Researcher: The target is UPF0102 protein SAMN05421659_11636, from Bacillota. Its sequence: MALNKRVIGAIWEQAAINYLKNIGYEILETNYRCRIGEIDIIAKDEEYFVFIEVKYRKTSFMGDPFDAINSKKQNTIRKTASYYLLCHNLGENTPCRFDAVGILGITITLIKDAF
The starting antibody, VH and VL: VH: QVQLQQPGAELVKPGASVKLSCKASGYTFTDSTMHWVKQRPGRGLEWIGRIVPLLGTTKYNEKFKSKATLTVDKPSSTAYMQLSSLTSEDSAVYYCARDLNGNGREFAYWGQGTTLTVSS VL: QAVVTQESALTTSPGETVTLTCRSSTGAVTRAHYANWVQEKPDHLFTGLIGGKGNRLPGVPARFSGSLIGDKAALTITGAQTEDEAIYFCALLISRLWVFGGGTKLTVL

Predicted starting complex, target first:
């Protein structure tokens, strides 16, 4: 068995999940996938459904983890989130937002309402 | 002391573009979100949009999406709003306002506004 | 298109308690609307008073408080002072769009 990108991503995704729980988020789903796209973490923060992108970089030499969230990725995540809400019978006015979690080495950074 | 410094006035001709500035000091610029707000006499306040300085990501009021472009320059801690294809309807006072902790849920600190006059 | 409605004008006296309200055309104002209150004094001097969780913002006197009352957001000034004469705007987050009310001119006589 090879340690591939999926296994490495799962390790750092769990670190993000633990961080989010510790600050009071309720984790609803992880690795949500549909035909439109994928969402790393779906959570609840008070009244808000929160759709979360997790980015990992081992060192700053590999670039800022947030540099990888371009407009195409943002739009895909937004459309995937809309599909999630529809499938759960949540209305168009359901409070929601998009957060980003960047992991640089062992440092975790959360940007609320990132996009 | 948190300060948002804006030029007091700008005079421009119809059809031109203008780039309004908002220079932040007294806090870490990338720790918060910057809103832009339009004020016309008798018309109250209109939210134009906001930018997350750390990421450069934006949200716009759809009414202003073809009119306004929000950017930042992180090294100078300055937010910018470019207004294009100016008309008399764009004559107004324009404010920048920041939230507290980057969550976009406060209009906590305000600049003193730039009065934009669009005149032939 | 959502409309946020405030009283156009209110008059109070020093020491009195006054409450300003903020209503949405789309229905009841809830915590998810993140009601804000902002004060405008002469020469375009804007100060944030109440943040989206009903929290008093830094430097704001304790006489100012934000709440939800019935279907509306409310700003209460307990023991109004002459320097509280100003225009007060509320802002609500409705369907991912910030909408400002028309403002309430508060006169303190």
């Amino acid at each position: 068995m090879a340690l591939n990108k999926r296994v490495i991503g799962a390790i750092w995704e769990q670190a993000a999940i633990n961080y989010l729980k510790n600050i009071g988020y309720e984790i609803l789903e992880t690795n949500y996938r549909c035909r439109i796209g994928e969402i790393d973490i779906i959570a609840k923060d008070e009244e808000y459904f929160v759709f979360i992108e997790v980015k990992y970089r081992k060192t700053s030499f590999m670039g800022d983890p947030f540099d990888a969230i371009n407009s195409k990725k943002q739009n895909t995540i937004r459309k995937t989130a809309s599909y999630y809400l529809l499938c759960h019978n949540l209305g168009e006015n359901t409070p929601c937002r998009f957060d980003a979690v960047g992991i640089l080495g062992i440092t975790i950074t959360l940007i609320k309402d990132a996009f | 002391q948190v300060q948002l410094q804006q030029p007091g006035a700008e005079l421009v001709k119809p059809g031109a573009s203008v780039k309004l500035s908002c220079k932040a000091s007294g806090y870490t610029f990338t720790d918060s979100t910057m809103h832009w707000v339009k004020q016309r006499p008798g018309r109250g306040l209109e939210w134009i949009g906001r930018i997350v300085p750390l990421l450069g990501t934006t949200k716009y009021n759809e009414k202003f999406k073809s009119k306004a472009t929000l950017t930042v320059d992180k090294p100078s801690s300055t937010a910018y709003m470019q207004l294009s294809s100016l008309t008399s309807e764009d004559s107004a006072v324009y404010y920048c306002a920041r939230d507290l902790n980057g969550n976009g849920r406060e209009f906590a600190y305000w600049g003193q506004g730039t009065t934009l006059t669009v005149s032939s | 298109q959502a409309v946020v409605t405030q009283e156009s004008a209110l008059t109070t006296s020093p020491g009195e308690t006054v409450t300003l309200t903020c209503r949405s055309s789309t229905g009841a104002v809830t915590r998810a609307h993140y009601a804000n209150w902002v004060q405008e004094k002469p020469d375009h001097l804007f100060t944030g008073l109440i943040g989206g969780k009903g929290n008093r913002l830094p430097g704001v006197p304790a006489r100012f408080s934000g709440s939800l009352i019935g279907d509306k957001a409310a700003l209460t000034i307990t023991g109004a002072q002459t320097e509280d004469e100003a225009i007060y705007f509320c802002a609500l987050l409705i369907s991912r769009l910030w909408v400002f009310g028309g403002g309430t001119k508060l006169t303190v006589l």
Structures and outcomes alike are computed here: the binding calls reflect how good a modelled interface looks, and no experiment stands behind them.

Researcher: First step: does VL K53R/R96F weaken the interaction between the binder and the target?

Modeller: Yes, it is predicted to weaken it by a large margin, so the starting design stays the incumbent. Numbering runs sequentially along each chain. In the incumbent, VL K53 in CDR-L2 forms a salt bridge with the target's E46, and VL R96 in CDR-L3 lightly touches the target's E92, T94 and C96. The variant gets no trustworthy pose, so its new contacts can't be read. Losing the positive charge near E92 may hurt, but the two swaps aren't separated here.

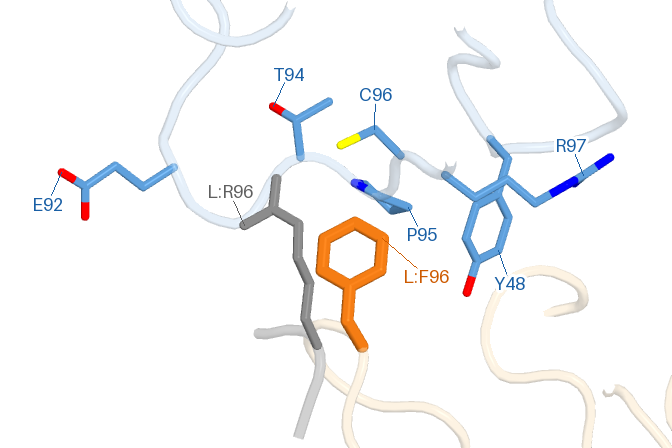
Close-up of VL R96F, with the old side chain in gray, the new one in orange and target residues including E92, T94 and C96 in blue. Here and below, any dashes link polar atoms that lie close in one sampled model; the text follows the consensus of the predictions, so the two can differ.

Researcher: How is binding affected by VL R96W on its own?

Modeller: Negatively, according to the prediction, and the incumbent stays. Here position 96 is isolated. The arginine's contacts with the target's E92, T94 and C96 are slight, and the model can't place the tryptophan reliably. A plausible reason for the loss is that tryptophan, though large and aromatic, carries no positive charge to set against E92.

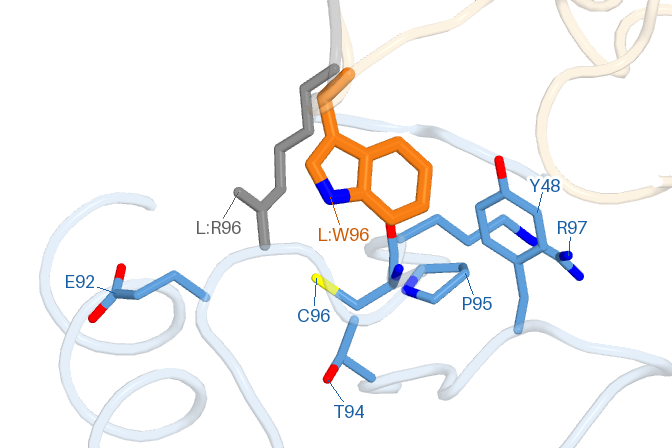
Close-up of VL R96W laid onto the earlier design's pose, with target residues including E92, T94 and C96.

Researcher: Does the VL R31F/S95D variant hold on to the target more tightly?

Modeller: Seemingly not; its predicted grip loosens, and neither swap is kept. In the incumbent, VL R31 in CDR-L1 makes a salt bridge with the target's E47, while VL S95 in CDR-L3 hydrogen-bonds to the target's N93. The variant's pose is too uncertain to show what replaces them. Phenylalanine cannot pair with an acid as arginine does, which probably costs something, though S95D may contribute too.

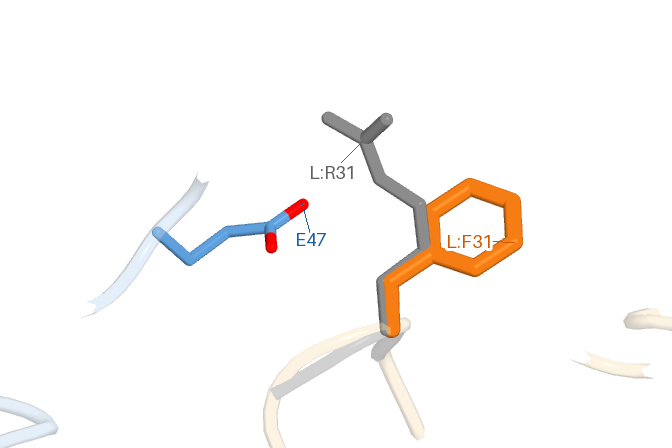
Close-up of VL R31F laid onto the earlier design's pose, with the target's E47.

Researcher: I'm worried VL R31K/Y34D might wreck binding. Should I be?

Modeller: Yes, binding is predicted to worsen, so the incumbent is unchanged. VL R31 pairs with the target's E47, and VL Y34, also in CDR-L1, packs against the target's Y48. No dependable pose emerges for the variant. Lysine keeps the positive charge at 31, so the likelier problem is aspartate at 34, a charged group where an aromatic ring had been packing. That remains an inference, since the swaps arrive together.

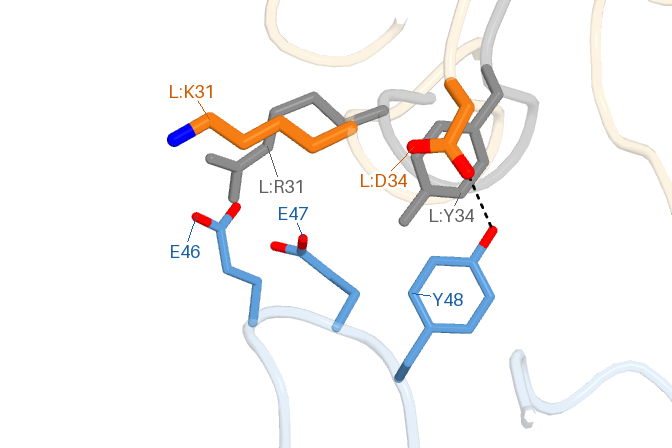
Close-up of VL R31K/Y34D, with the target's E46, E47 and Y48.

Researcher: What does VH R50K/L54D do to the strength of the complex?

Modeller: It weakens it, by a large predicted margin, and the incumbent holds. Both residues sit in CDR-H2. VH R50 forms a salt bridge with the target's D113 and hydrogen-bonds to that residue's backbone; VH L54 packs on the target's I111. The variant's interface isn't modelled with enough confidence to compare. Lysine preserves the charge at 50, so the suspicion falls on L54D, which sets a charged side chain against a greasy isoleucine. This pair alone can't settle it.

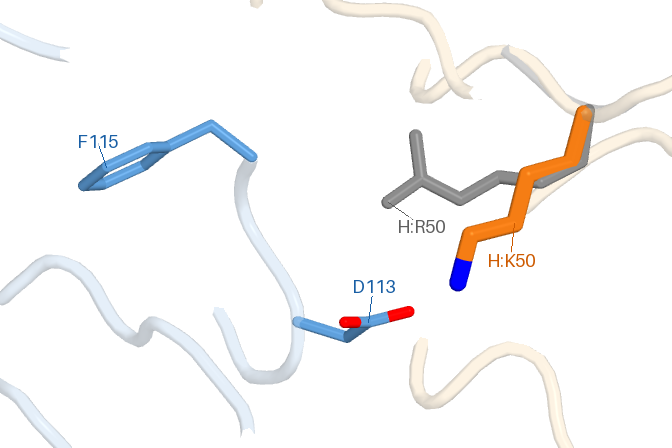
Close-up of VH R50K laid onto the earlier design's pose, with the target's D113 and F115.

Researcher: True or false: the VL Y34I variant would outperform the incumbent in binding the target.

Modeller: True, it is predicted to outperform it, and VL I34 is carried forward. Isoleucine still packs on the target's Y48, as tyrosine did. Elsewhere, VH N103 in CDR-H3 now packs on the target's K112, while VL S95 loses its hydrogen bond to N93. A nonpolar side chain evidently suits the spot beside Y48, but the contacts don't show why it should beat tyrosine.

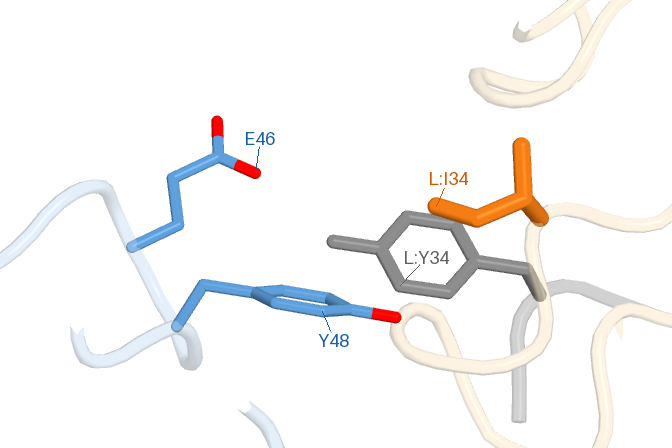
Close-up of VL Y34I, with the target's E46 and Y48.

Researcher: Does VH L55W weaken the interaction?

Modeller: Yes, and the predicted loss is large; the incumbent keeps its leucine. VH L55, in CDR-H2, packs on the target's I111 and A114. With tryptophan there, the prediction no longer settles on a credible pose. Both side chains are hydrophobic, so size is the likelier trouble: tryptophan is much bulkier and may not fit.

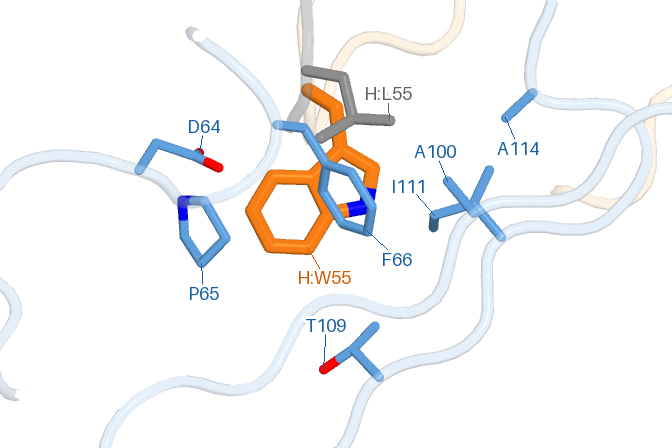
Close-up of VH L55W, with target residues including F66, I111 and A114.

Researcher: How is binding affected by VH N103S/VL I34Y?

Modeller: Negatively, by the model's reckoning, so neither swap is adopted. Tyrosine at VL 34 packs on the target's Y48 just as isoleucine does. VH S103 has no lasting contact with the target, whereas N103 packed on K112. VH R105 even gains a salt bridge with the target's D113, yet the outcome is still worse. That agrees with isoleucine being favored over tyrosine at 34, although N103S could share the blame.

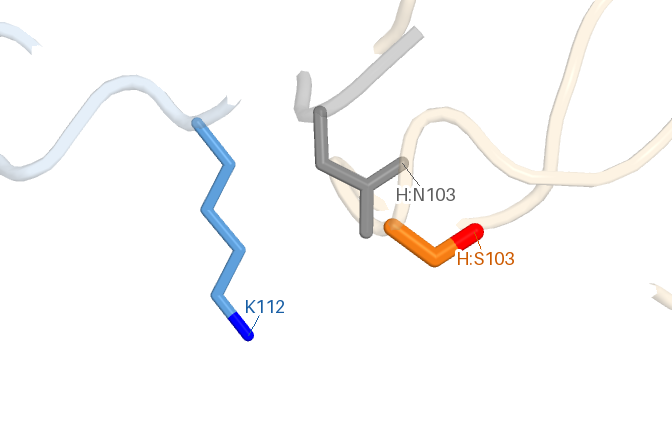
Close-up of VH N103S, with the target's K112.

Researcher: Does the VH L55G variant hold on to the target more tightly?

Modeller: Seemingly not; its predicted grip loosens greatly, and L55 stays. The leucine's packing on the target's I111 and A114 is what's at stake, and the glycine variant has no pose worth interpreting. Glycine has no side chain to cover those nonpolar residues, which probably explains the loss.

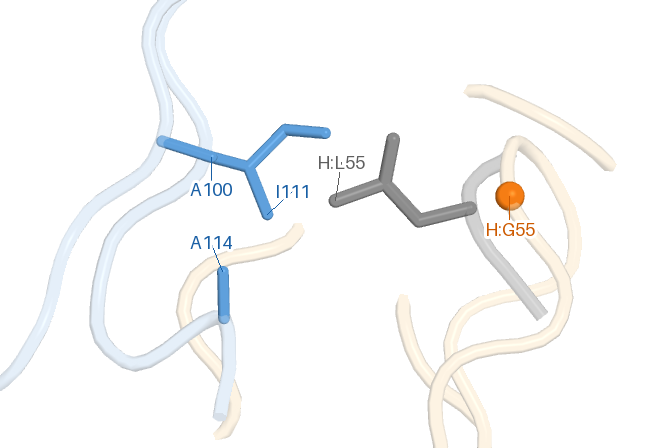
Close-up of VH L55G laid onto the earlier design's pose, with the target's A100, I111 and A114.

Researcher: I'm worried VH T57E might wreck binding. Should I be?

Modeller: Yes, binding is predicted to worsen severely, and the incumbent remains. The side chain of VH T57, in CDR-H2, hydrogen-bonds to the backbone of the target's A114. The glutamate variant can't be placed with confidence. Glutamate is larger and negatively charged, and the target's acidic D113 is close by, so repulsion is a reasonable guess.

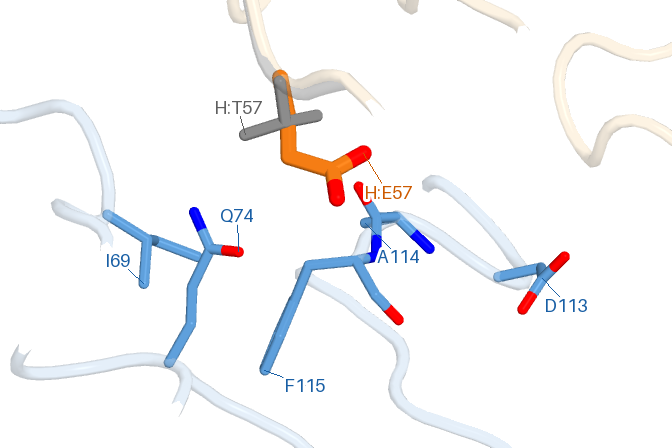
Close-up of VH T57E laid onto the earlier design's pose, with target residues including D113, A114 and F115.

Researcher: What does VH D99T do to the strength of the complex?

Modeller: It strengthens it, the prediction says, and T99 joins the incumbent. Neither aspartate nor threonine at this CDR-H3 position has a lasting contact with the target. The changes lie elsewhere: VH G102 gains a backbone hydrogen bond to the target's K112, and VH R105 packs on K112 and forms a salt bridge with D113. Against that, VH L55 loses its packing on I111 and N103 its packing on K112. Any benefit is therefore probably indirect, and the contacts don't say how it arises.

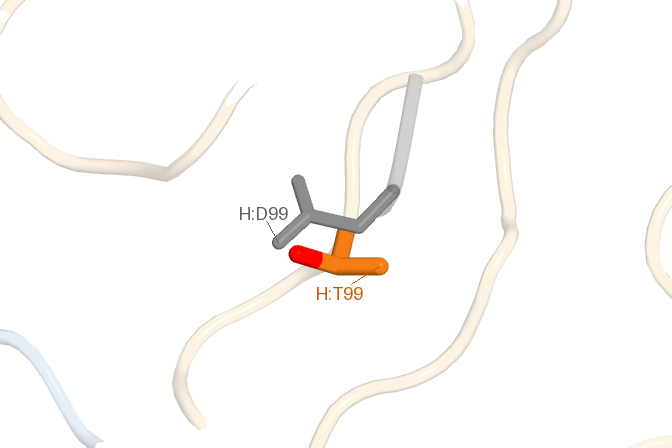
Close-up of VH D99T, where no target residue is close enough to be drawn.

Researcher: True or false: the VH R50K/VL R31A variant would outperform the incumbent.

Modeller: False, it is predicted to underperform, and both arginines stay. VH K50 keeps the hydrogen bond to the backbone of the target's D113 and adds a salt bridge with it, but VH K59 loses its own salt bridge to D113. On the light chain, R31 was paired with the target's E46, and alanine makes no steady contact at all. Losing that charge pairing is a likely cost, though R50K isn't cleared by this test.

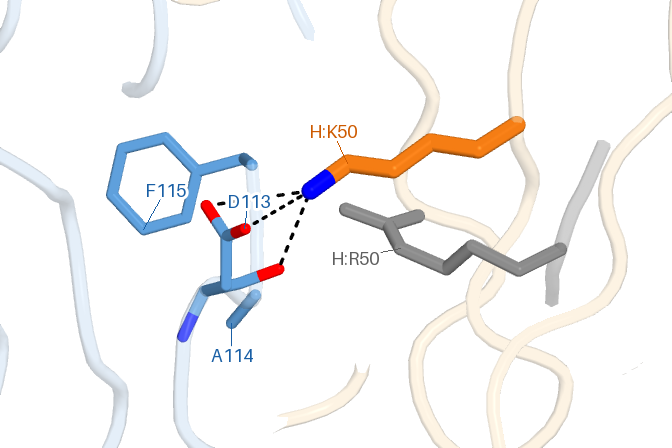
Close-up of VH R50K, with the target's D113, A114 and F115.

Researcher: Does VH S32N weaken the interaction?

Modeller: No, the interaction is predicted to be essentially unaffected, and the incumbent keeps S32. This CDR-H1 serine only grazes the target's I111, and asparagine makes no steady contact. One small polar residue replaces another at the edge of the interface, so a tie is unsurprising. More puzzling, VH R105 loses its contacts with K112 and D113 without a visible penalty.

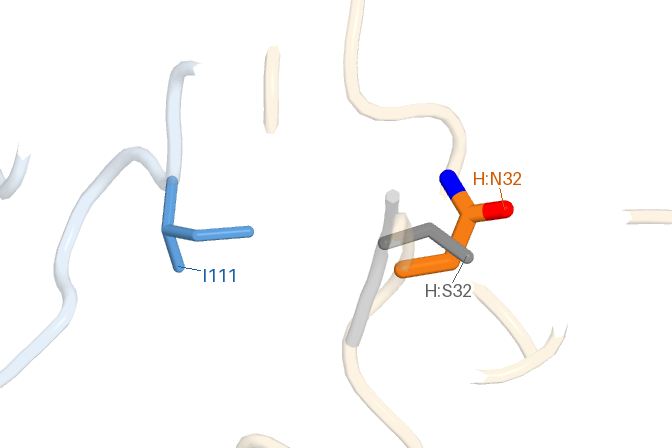
Close-up of VH S32N, with the target's I111.

Researcher: How is binding affected by VL A32M/K53E?

Modeller: Negatively, the model suggests, so neither is taken up. VL M32 still packs on the target's Y48 and P95, but the backbone hydrogen bond that A32 made to Y48 is gone. At 53, lysine's salt bridge with the target's E46 gives way to glutamate sitting near that same acid. Like charges repel, so K53E is a natural suspect, but A32M may matter as well.

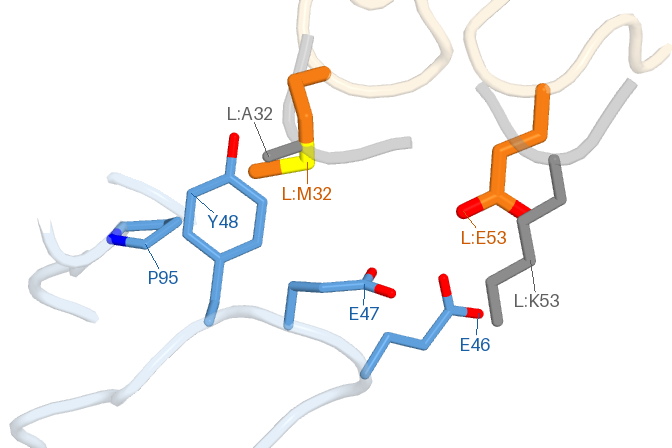
Close-up of VL A32M/K53E, with the target's E46, E47, Y48 and P95.

Researcher: Does the VH T57S variant hold on to the target more tightly?

Modeller: Seemingly not; its predicted grip stays similar, and T57 is retained. Serine's side chain makes the same hydrogen bond to the backbone of the target's A114. Both residues are small and carry a hydroxyl, which would account for the match.

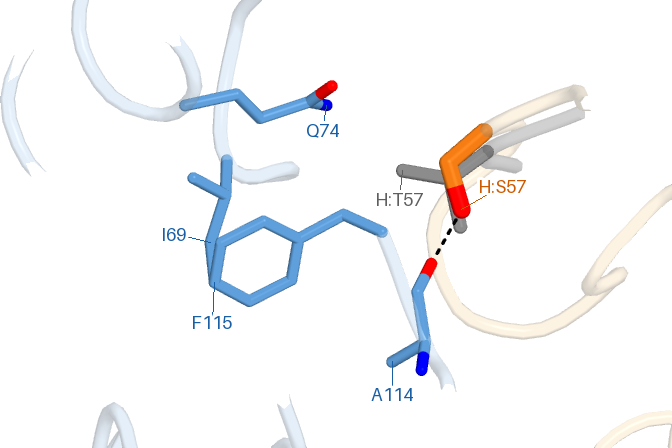
Close-up of VH T57S, with the target's I69, Q74, A114 and F115.

Researcher: I'm worried VH L54M/N103S might wreck binding. Should I be?

Modeller: No, it should enhance it, according to the prediction, and both swaps are carried forward. VH L54 packed on the target's F66; M54 packs on F66 and I111. VH S103 just grazes K112, where N103 had no steady contact. Nearby, VH L55 gains packing on I69, and VH R105 shifts from K112 to pack on Y48 and R97. Methionine's nonpolar side chain suits this greasy patch, but the gain can't be assigned to either swap alone.

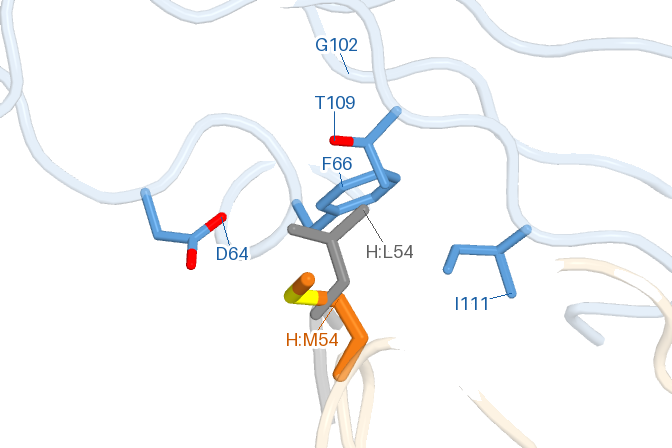
Close-up of VH L54M, with target residues including F66 and I111.

Researcher: Where does that leave the design?

Modeller: That variant is the overall best, with VH L54M, D99T and N103S plus VL Y34I. It is predicted to be far better than the start, though its modelled interface earns only moderate confidence. The final sequences: VH: QVQLQQPGAELVKPGASVKLSCKASGYTFTDSTMHWVKQRPGRGLEWIGRIVPMLGTTKYNEKFKSKATLTVDKPSSTAYMQLSSLTSEDSAVYYCARTLNGSGREFAYWGQGTTLTVSS VL: QAVVTQESALTTSPGETVTLTCRSSTGAVTRAHIANWVQEKPDHLFTGLIGGKGNRLPGVPARFSGSLIGDKAALTITGAQTEDEAIYFCALLISRLWVFGGGTKLTVL

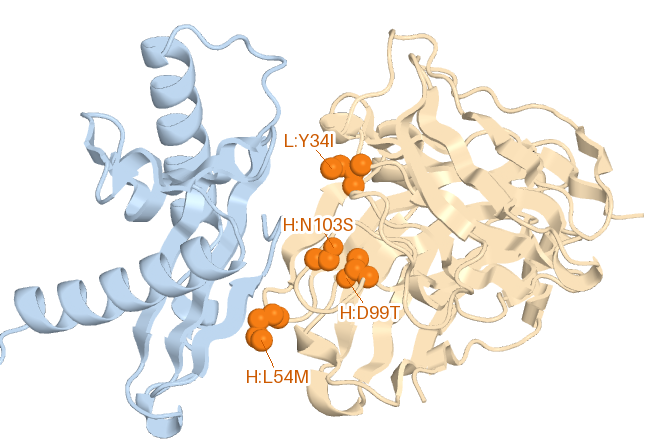
The whole final complex, with the target in pale blue, the binder in pale orange and the side chains that differ from the start as orange spheres.

Researcher: So what does this target want from a binder?

Modeller: The predictions favor a greasy centre flanked by well-placed charges. VH 55 is the clearest case: leucine covers the target's F66, I69, I111 and A114, and both a bulkier tryptophan and a bare glycine fail badly on their own. Beside it, VH 54 seems to want a flexible nonpolar side chain; methionine came with a gain and aspartate with a heavy loss, each alongside another swap. VH 57 wants a small hydroxyl, threonine or serine, and not glutamate.

Researcher: And the charges?

Modeller: Around the target's D113, the final model uses VH R50, K59 and R105. Position 50 was only changed in company, so arginine's edge over lysine is unproven, and 59 and 105 were never varied. On the light chain, a positive residue at 31 suits E46 and E47; every replacement of R31 did worse, but always with a partner. Keeping K53 also looks prudent, although its salt bridge to E46 is absent from the final model. R96 is better kept than turned into tryptophan.

Researcher: Which positions leave room, and what should I avoid?

Modeller: VL 34 favors isoleucine against Y48, and VH 99 favors threonine over aspartate for reasons the contacts don't reveal. VH 32 tolerates asparagine. VH 103 is unresolved, since N103S appears in both a worse and a better variant. Avoid adding acids near D113 or the E46/E47 pair, and avoid putting charge into the greasy patch or misjudging size at VH 55.